Scientist: The target is an ATP-binding cassette domain-containing protein from Klebsiella.

Target sequence: LRRNIIAYVPQSEEIDWSFPVLVEDVVMMGRYGHMGMLRRAGKEDRRIVNDALERVDMLPYRHRQIGELSGGQKKRVFLARSIAQRGKVILLDEPFTGVDVNTEKKIITLLGELKVEGSTLVVSTHNL

Starting minibinder: DIYIDGNLVILVLDEDVSPKDRRRKLFEIAIDVIVRYFGGDKEAFKELIEIFQEIDPDVEIIFE

Co-folded model of the target and the binder:
Amino acid sequence: LRRNIIAYVPQSEEIDWSFPVLVEDVVMMGRYGHMGMLRRAGKEDRRIVNDALERVDMLPYRHRQIGELSGGQKKRVFLARSIAQRGKVILLDEPFTGVDVNTEKKIITLLGELKVEGSTLVVSTHNL
Amino acid sequence: DIYIDGNLVILVLDEDVSPKDRRRKLFEIAIDVIVRYFGGDKEAFKELIEIFQEIDPDVEIIFE
């Protein structure tokens, strides 16, 4: 499926990761809308994936299986996927629920960066 | 409760709102964003519908 405009960051870790999907593979999924019919990753796609992982402090984990990560780490990987997509609108479903204070701060900082870069952010959250 | 700061839209919901209702409201706001900020771009709507159907395949999205 081509997804070049709208990115969605789920709250839930309900996705079944019983088979071995690597962190870099999850982030590469954001590039599928930019690939040709053969879905072959190019040098540019790999660079964009690595840059996105670096922005969320997950680059060292790129070869780890996604199922091995904490909930907060998974959320950062899904954020990196949205960054790699380079979409115009990012929908974030409860991005701060279930994360520690340090992860929350990193997410807030990243959202601020994305806002300045021109992405439209739609965030759902609990009443503060 | 909706807070808007330029290109940032925050939907604040009570904790007792179901995940299904929360996601529905999130997508309703996304529809408004596409209409108002992106001129009703049909490819954007197609992407949004596909995302919503993956999450909740029983839901029909009605455009007005």
């Amino acid at each position: 499926l081509r997804r070049n405009i709208i990115a969605y960051v789920p709250q839930s870790e309900e996705i079944d990761w019983s088979f071995p999907v690597l962190v870099e593979d999850v982030v590469m999924m954001g590039r599928y809308g930019h690939m040709g019919m053969l879905r072959r990753a190019g040098k540019e796609d790999r660079r964009i994936v690595n840059d996105a992982l670096e922005r969320v402090d997950m680059l060292p984990y790129r070869h780890r299986q996604i199922g091995e990560l904490s909930g907060g780490q998974k959320k950062r990987v899904f954020l990196a996927r949205s960054i790699a997509q380079r979409g115009k609108v990012i929908l974030l479903d409860e991005p701060f629920t279930g994360v520690d204070v340090n992860t929350e701060k990193k997410i807030i900082t990243l959202l601020g960066e994305l806002k300045v870069e021109g992405s439209t952010l739609v965030v759902s959250t609990h009443n503060l | 409760d909706i807070y808007i700061d330029g290109n940032l839209v925050i939907l604040v919901l009570d904790e007792d709102v179901s995940p299904k209702d929360r996601r529905r409201k999130l997508f309703e706001i996304a529809i408004d964003v596409i209409v108002r900020y992106f001129g009703g771009d049909k490819e954007a709507f197609k992407e949004l519908i596909e995302i919503f159907q993956e999450i909740d395949p029983d839901v029909e999205i009605i455009f007005e």

All structures and effects discussed here are computational predictions about the interface, not measurements.

The first step is D14E/R22F/D41G in the binder. What do the old residues touch?

Colleague: R22 hydrogen-bonds to target Q11, forms salt bridges with D93 and E94, and rests against S124. D41 grazes target I5, while D14 has no steady partner. The predicted effect is negative, so we keep the starting sequence. F22 lies against target E94, T125 and H126, where a bulky ring may fit poorly.

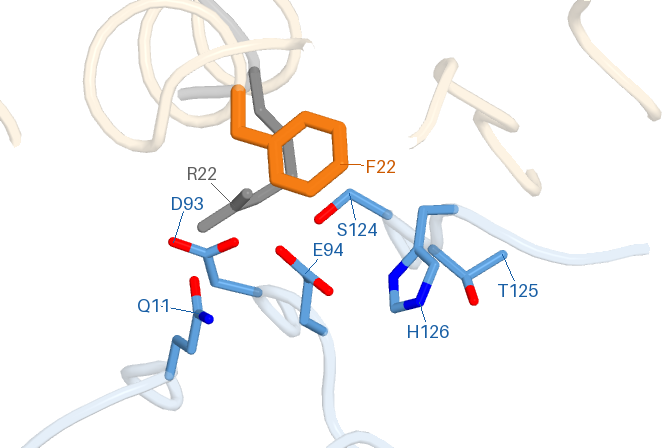
R22F near target D93, E94 and H126, with the old side chain gray, the new one orange and target residues blue. Throughout, dashed lines are the polar contacts of just the one model drawn; only those that persist from model to model count as bonds in the text.

Scientist: What about V35K/A44M?

Colleague: V35 makes no lasting contact, and A44 sits against target I5. The modelled interaction gets stronger, making this the parent sequence. M44 reaches both I5 and I6 on the target, while K35 touches nothing. The longer nonpolar side chain probably covers this patch better, though neither substitution is tested alone.

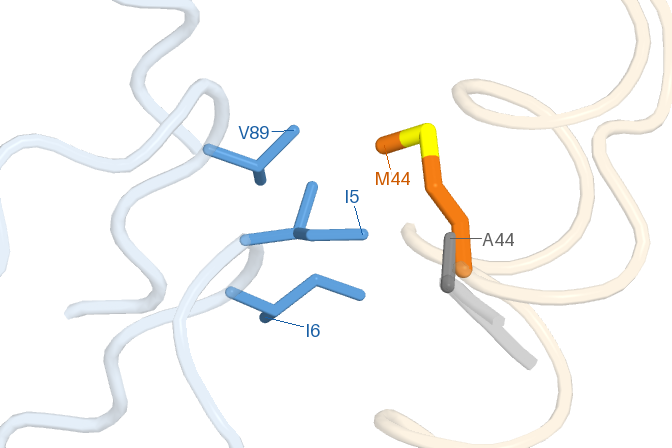
A44M beside target I5, I6 and V89.

Scientist: Next is I29L/Y37Q/E50D.

Colleague: I29 meets target V122, Y37 meets T120, and E50 only brushes L1 and R3. Predicted binding is improved, and all three enter the parent sequence. L29 keeps V122 and Q37 mostly lets go of T120. D50 lies against target L1 and gains a salt bridge and backbone hydrogen bond with R3, suggesting that the shorter acid is better placed.

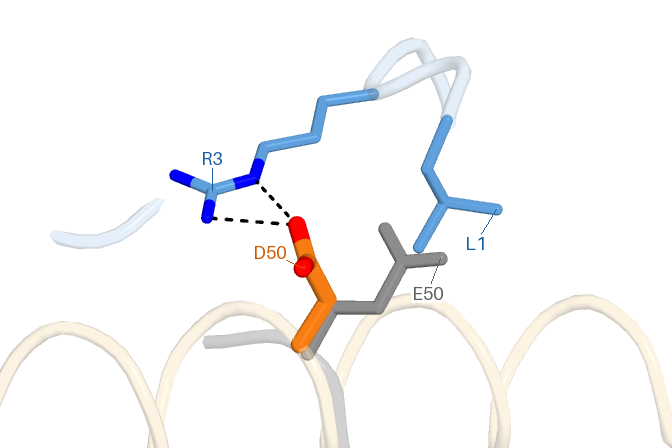
E50D beside target L1 and R3.

Scientist: And K46D/V59A?

Colleague: Neither old residue holds on to the target. Predicted binding is essentially unchanged, so the parent sequence stays. The replacements make no steady contact either, which may be why even a charge reversal matters little.

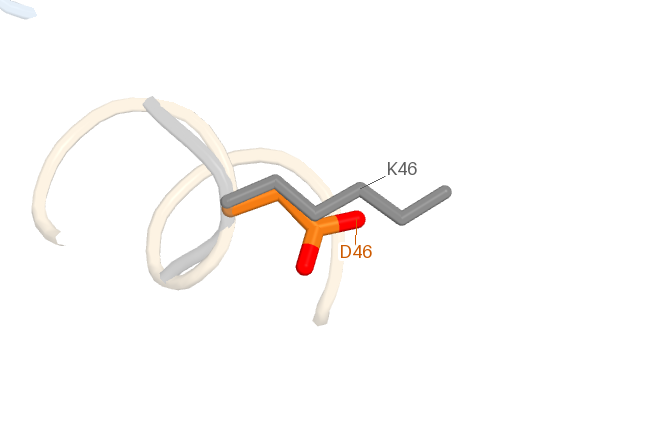
K46D, with no target residue close enough to show.

Scientist: How does L26F/L29P/I51L fare?

Colleague: L26 touches target D93 and V122, L29 touches V122, and I51 touches R3, I6 and Y8. The calculation strongly disfavors this step. F26 spreads across more of the target, but P29 loses V122 and L51 loses I6. Proline lacks a backbone NH and may distort the binder's first helix.

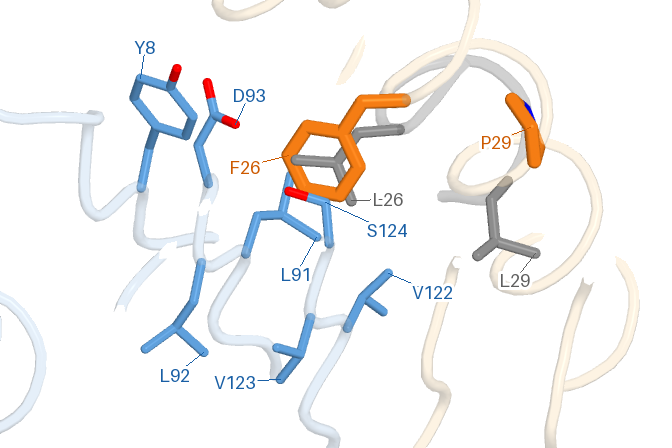
L26F/L29P near target L91, D93 and V122.

Scientist: What happens with R22F/L48Y?

Colleague: R22 engages target Q11, D93, E94 and S124, while L48 skims I6 and L91. The modelled interaction gets much weaker. F22 again lies by target E94, T125 and H126. Y48 reaches target I6, but binder M44 loses I5 and I6, so the tyrosine may be crowding its neighbor.

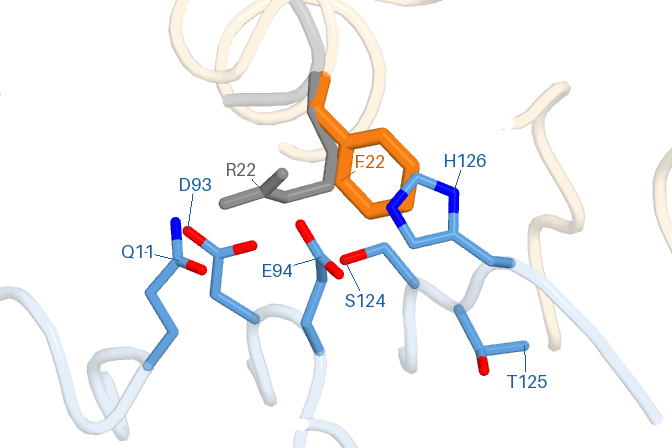
R22F among target E94, S124, T125 and H126.

Scientist: And R22Q/A30L?

Colleague: R22 has those same partners, and A30 rests on target L91. Predicted binding is reduced. Q22 scarcely reaches target E94 and H126, while L30 touches L91 and V122. A larger residue at 30 might push the helix out of position, but the two effects cannot be separated.

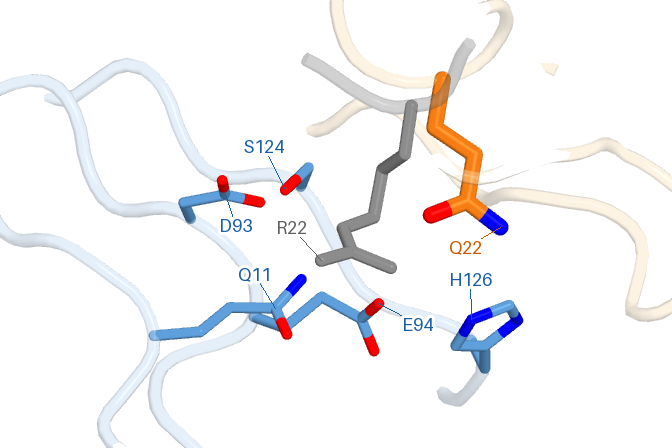
R22Q near target Q11, E94 and H126.

Scientist: Then comes E15R/R23Q/L26M.

Colleague: E15 hydrogen-bonds to target H126, R23 grazes Y8 and D93, and L26 contacts D93 and V122. The predicted effect is about neutral, and the parent sequence stands. R15 touches H126 without the hydrogen bond, Q23 remains marginal, and M26 adds target L92, V123 and S124. Gains and losses may cancel.

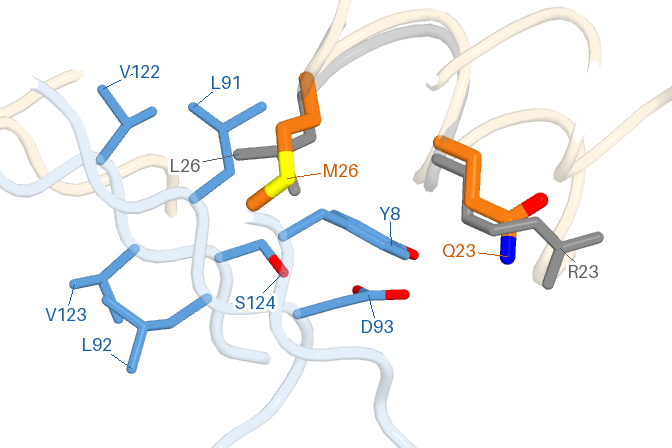
L26M/R23Q near target Y8, D93 and V122.

Scientist: What does E47I/I51S/E54A do?

Colleague: E47 hydrogen-bonds to the backbone of target N4, I5 and I6. I51 covers target R3, I6 and Y8, and E54 forms a salt bridge with R3. The predicted effect is strongly negative. I47 touches only target L1, and S51 and A54 have no steady partners. Binder D50 also loses its salt bridge, so the second helix appears to lose much of its grip.

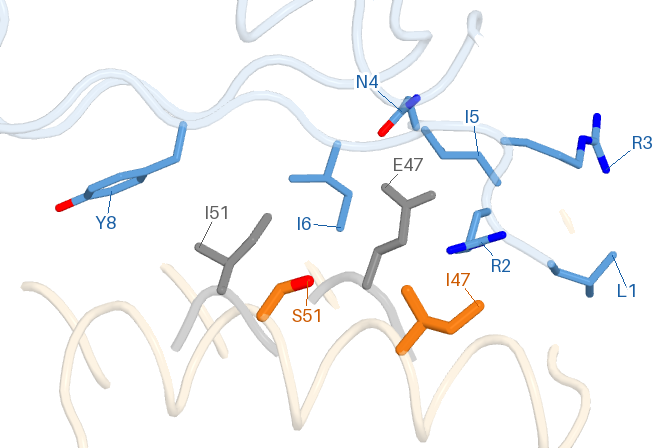
E47I/I51S facing target R3, I6 and Y8.

Scientist: How about L8M/L11T/E47Y?

Colleague: L8 lies against target K115 and L121, L11 pairs its backbone with V123 and T125, and E47 holds the N4 to I6 backbone. This step is disfavored by the calculation. M8 adds target L111, and T11 preserves the strand pairing. Y47 hydrogen-bonds to the backbone of target R3 instead, probably a poor exchange for the glutamate's bonds.

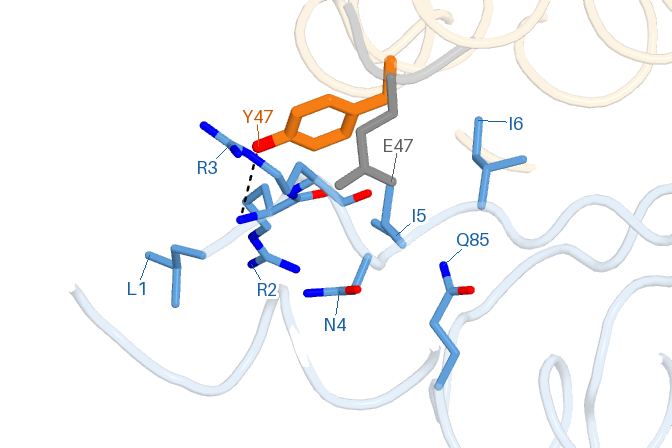
Target residues R2 to I6 around E47Y.

Scientist: Next, Y3G/E47P.

Colleague: Y3 just reaches target L128, and E47 has its usual backbone partners. Predicted binding is sharply reduced. G3 has no steady contact, and P47 only grazes target R3 and I6. Proline cannot replace the carboxylate's hydrogen bonds and may also bend the helix.

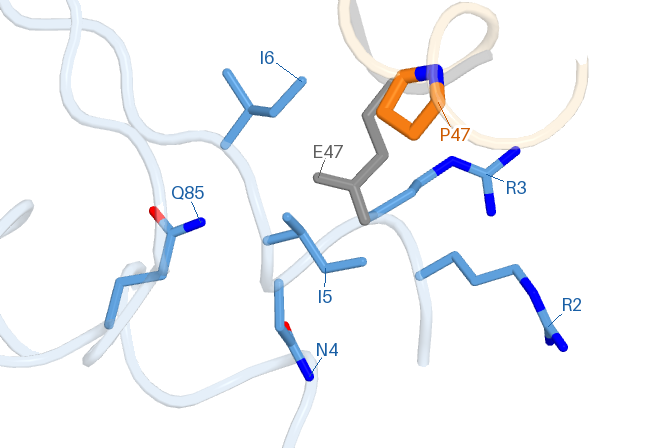
E47P near target R3 and I6.

Scientist: And E15D/E47P/E54V?

Colleague: E15 bonds to target H126, E47 to the N4 to I6 backbone, and E54 to R3. The modelled interaction becomes far weaker. D15 keeps only packing against H126, P47 hardly meets the target, and V54 gives up the salt bridge. The proline shared with the previous step is a likely contributor.

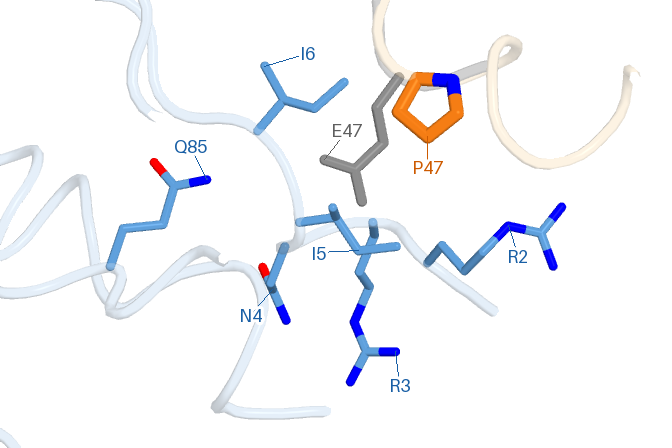
E47P alongside target R2 and I6.

Scientist: What about V17T/R22A?

Colleague: V17 has no steady partner. R22 hydrogen-bonds to target Q11, forms a salt bridge with D93, and touches E94 and S124. The calculation favors this step, which becomes the parent sequence. A22 touches only target E94, T17 brushes H126, and binder L13 gains E94, S124 and T125.

Scientist: How can that happen without the salt bridge?

Colleague: Alanine may let the neighboring loop settle better than arginine, phenylalanine or glutamine does. But L13 made some of these gains with Q22 too, and T17 could contribute, so the contacts do not fully explain it.

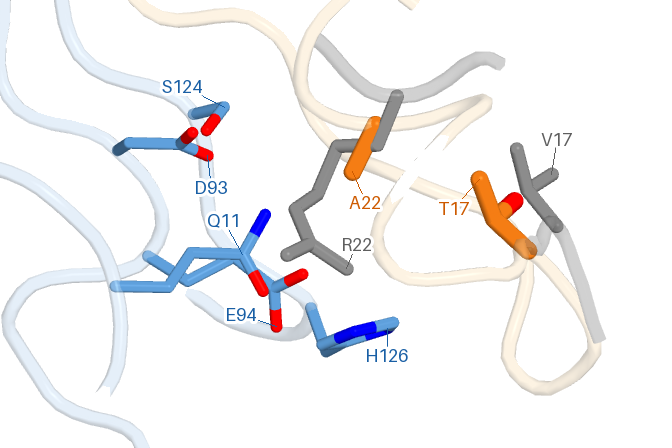
R22A/V17T near target E94, S124 and H126.

Scientist: Now E47D/I55V.

Colleague: E47 still holds the backbone of target N4, I5 and I6, and I55 rests on Y8. The predicted effect is negative. V55 keeps Y8, but D47 loses the hydrogen bond to N4, and binder D50 loses target L1. Aspartate keeps the charge yet may be too short here.

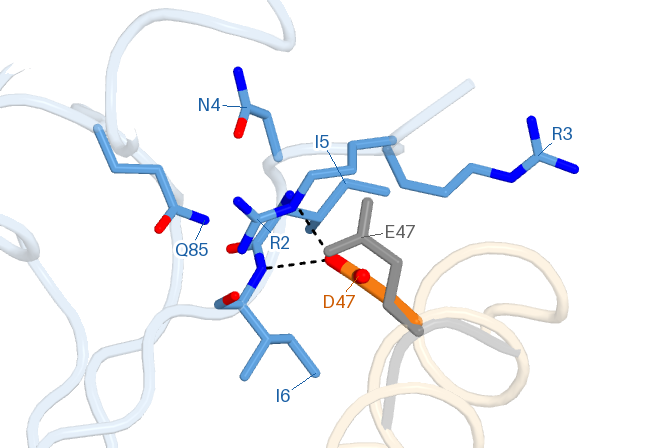
E47D facing target N4, I5 and I6.

Scientist: What follows from F27M/E47D/I51R?

Colleague: F27 sits on target Y8 and L91, I51 on R3, I6 and Y8, and E47 is bonded as before. Predicted binding is reduced. M27 loses its contacts, D47 again misses the N4 bond, and R51 keeps I6 and Y8 but leaves R3, possibly through repulsion between the positive charges.

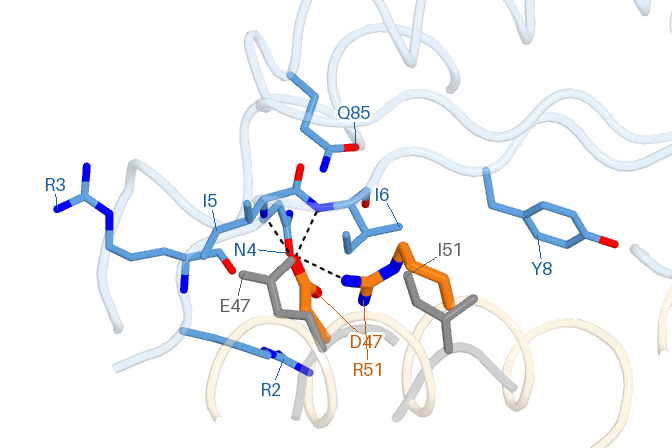
E47D/I51R near target R3, I6 and Y8.

Scientist: And I10F/F27L/E47D?

Colleague: I10 touches target L128, F27 touches Y8 and L91, and E47 binds the same loop. The modelled interaction gets weaker. F10 adds target V123, but L27 makes no steady contact and D47 still lacks the N4 bond. Position 27 may need an aromatic ring, although both of its replacements come with E47D.

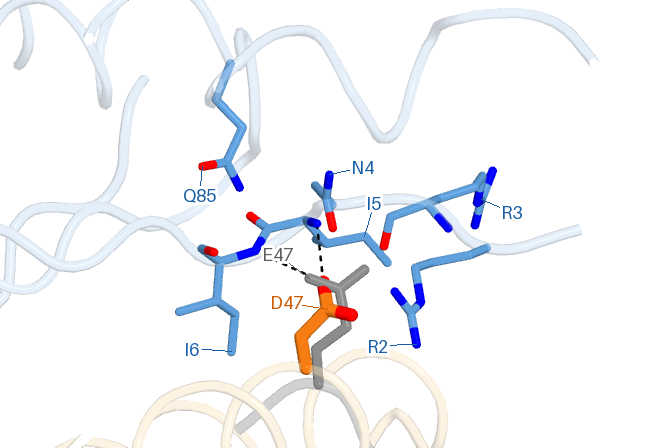
E47D next to target residues N4 to I6.

Scientist: What about D1G/F45L?

Colleague: Neither D1 nor F45 has a steady target partner. The calculation shows no clear preference, so the parent sequence remains. G1 and L45 also stay off the target, which probably explains the tolerance.

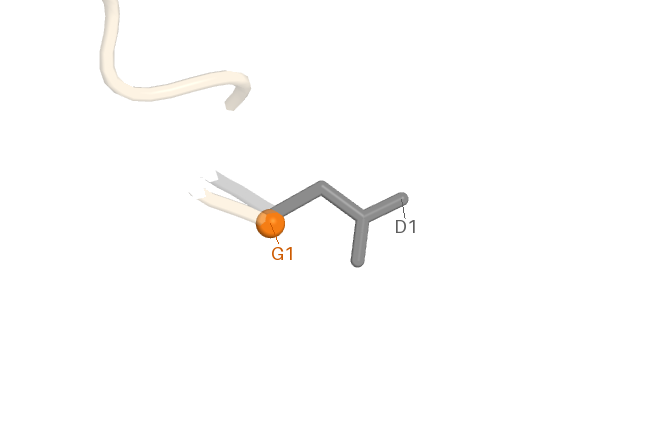
D1G, with no target residue nearby to draw.

Scientist: And D16G/L48V?

Colleague: D16 has no lasting contact, while L48 lightly touches target I6 and L91. Predicted binding is about the same, and neither substitution is kept. G16 touches nothing and V48 settles against I6, a gain perhaps offset by binder D50 losing its salt bridge to target R3.

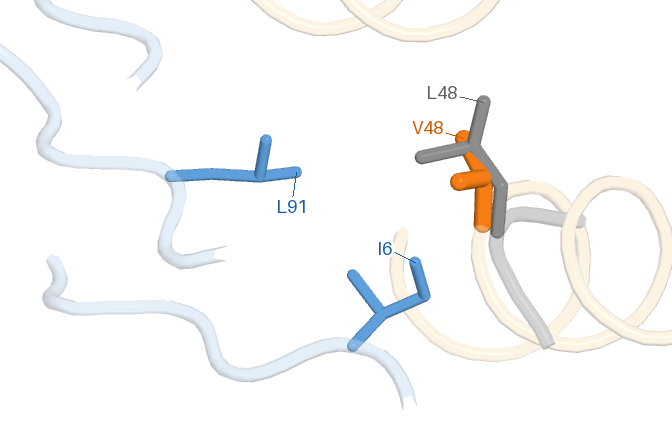
L48V near target I6 and L91.

Scientist: How does L48V/Q53R come out?

Colleague: L48 makes those same light contacts, and Q53 makes none. The modelled interaction hardly changes, leaving the parent sequence in place. R53 stays clear of the target, and V48 again gains I6 while D50 loses its bonds to R3, possibly another even trade.

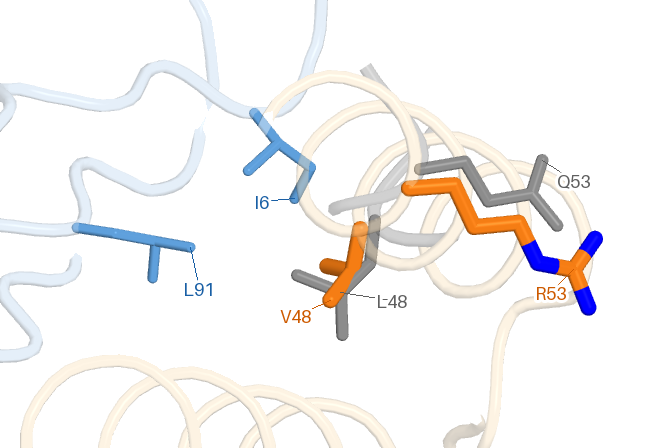
L48V/Q53R, with target I6 and L91.

Scientist: Which design is best overall?

Colleague: The one carrying V17T/R22A/I29L/V35K/Y37Q/A44M/E50D. Its predicted binding is greatly improved over the start, and its modelled interface is confident.

Final sequence: DIYIDGNLVILVLDEDTSPKDARRKLFELAIDVIKRQFGGDKEMFKELIDIFQEIDPDVEIIFE

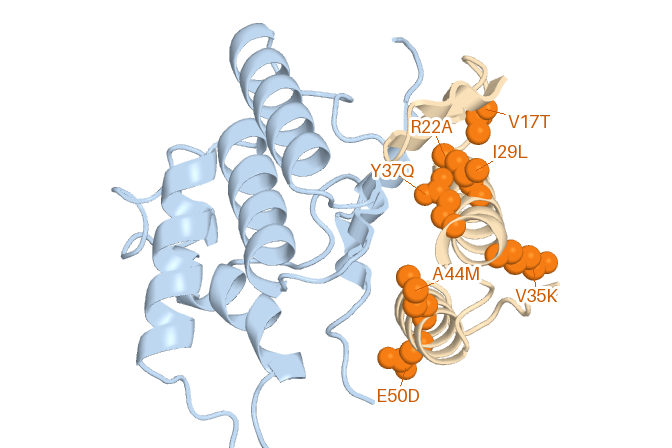
The final complex, with the target pale blue, the binder pale orange and substituted side chains as orange spheres.

Scientist: So what does this target want from a binder?

Colleague: The predictions favor a binder whose residues 7 to 13 pair backbone to backbone with the target's L121 to T125 strand, with D5 meeting target K115. Nonpolar side chains at binder positions 26, 29, 30 and 33 cover target L91 and V122, and F27 lies on Y8 and L91. Alanine is favored at 22, at least alongside T17.

On the second helix, the calculation favors glutamate at 47 for the backbone of target N4 to I6, acidic D50 and E54 for target R3, and nonpolar M44, I51 and I55 for the patch formed by target I5, I6 and Y8.

It argues against replacing E47, even with aspartate, and against proline within the helices, phenylalanine at 22, or losing the ring at 27. Since every step combines substitutions, these individual preferences remain inferences.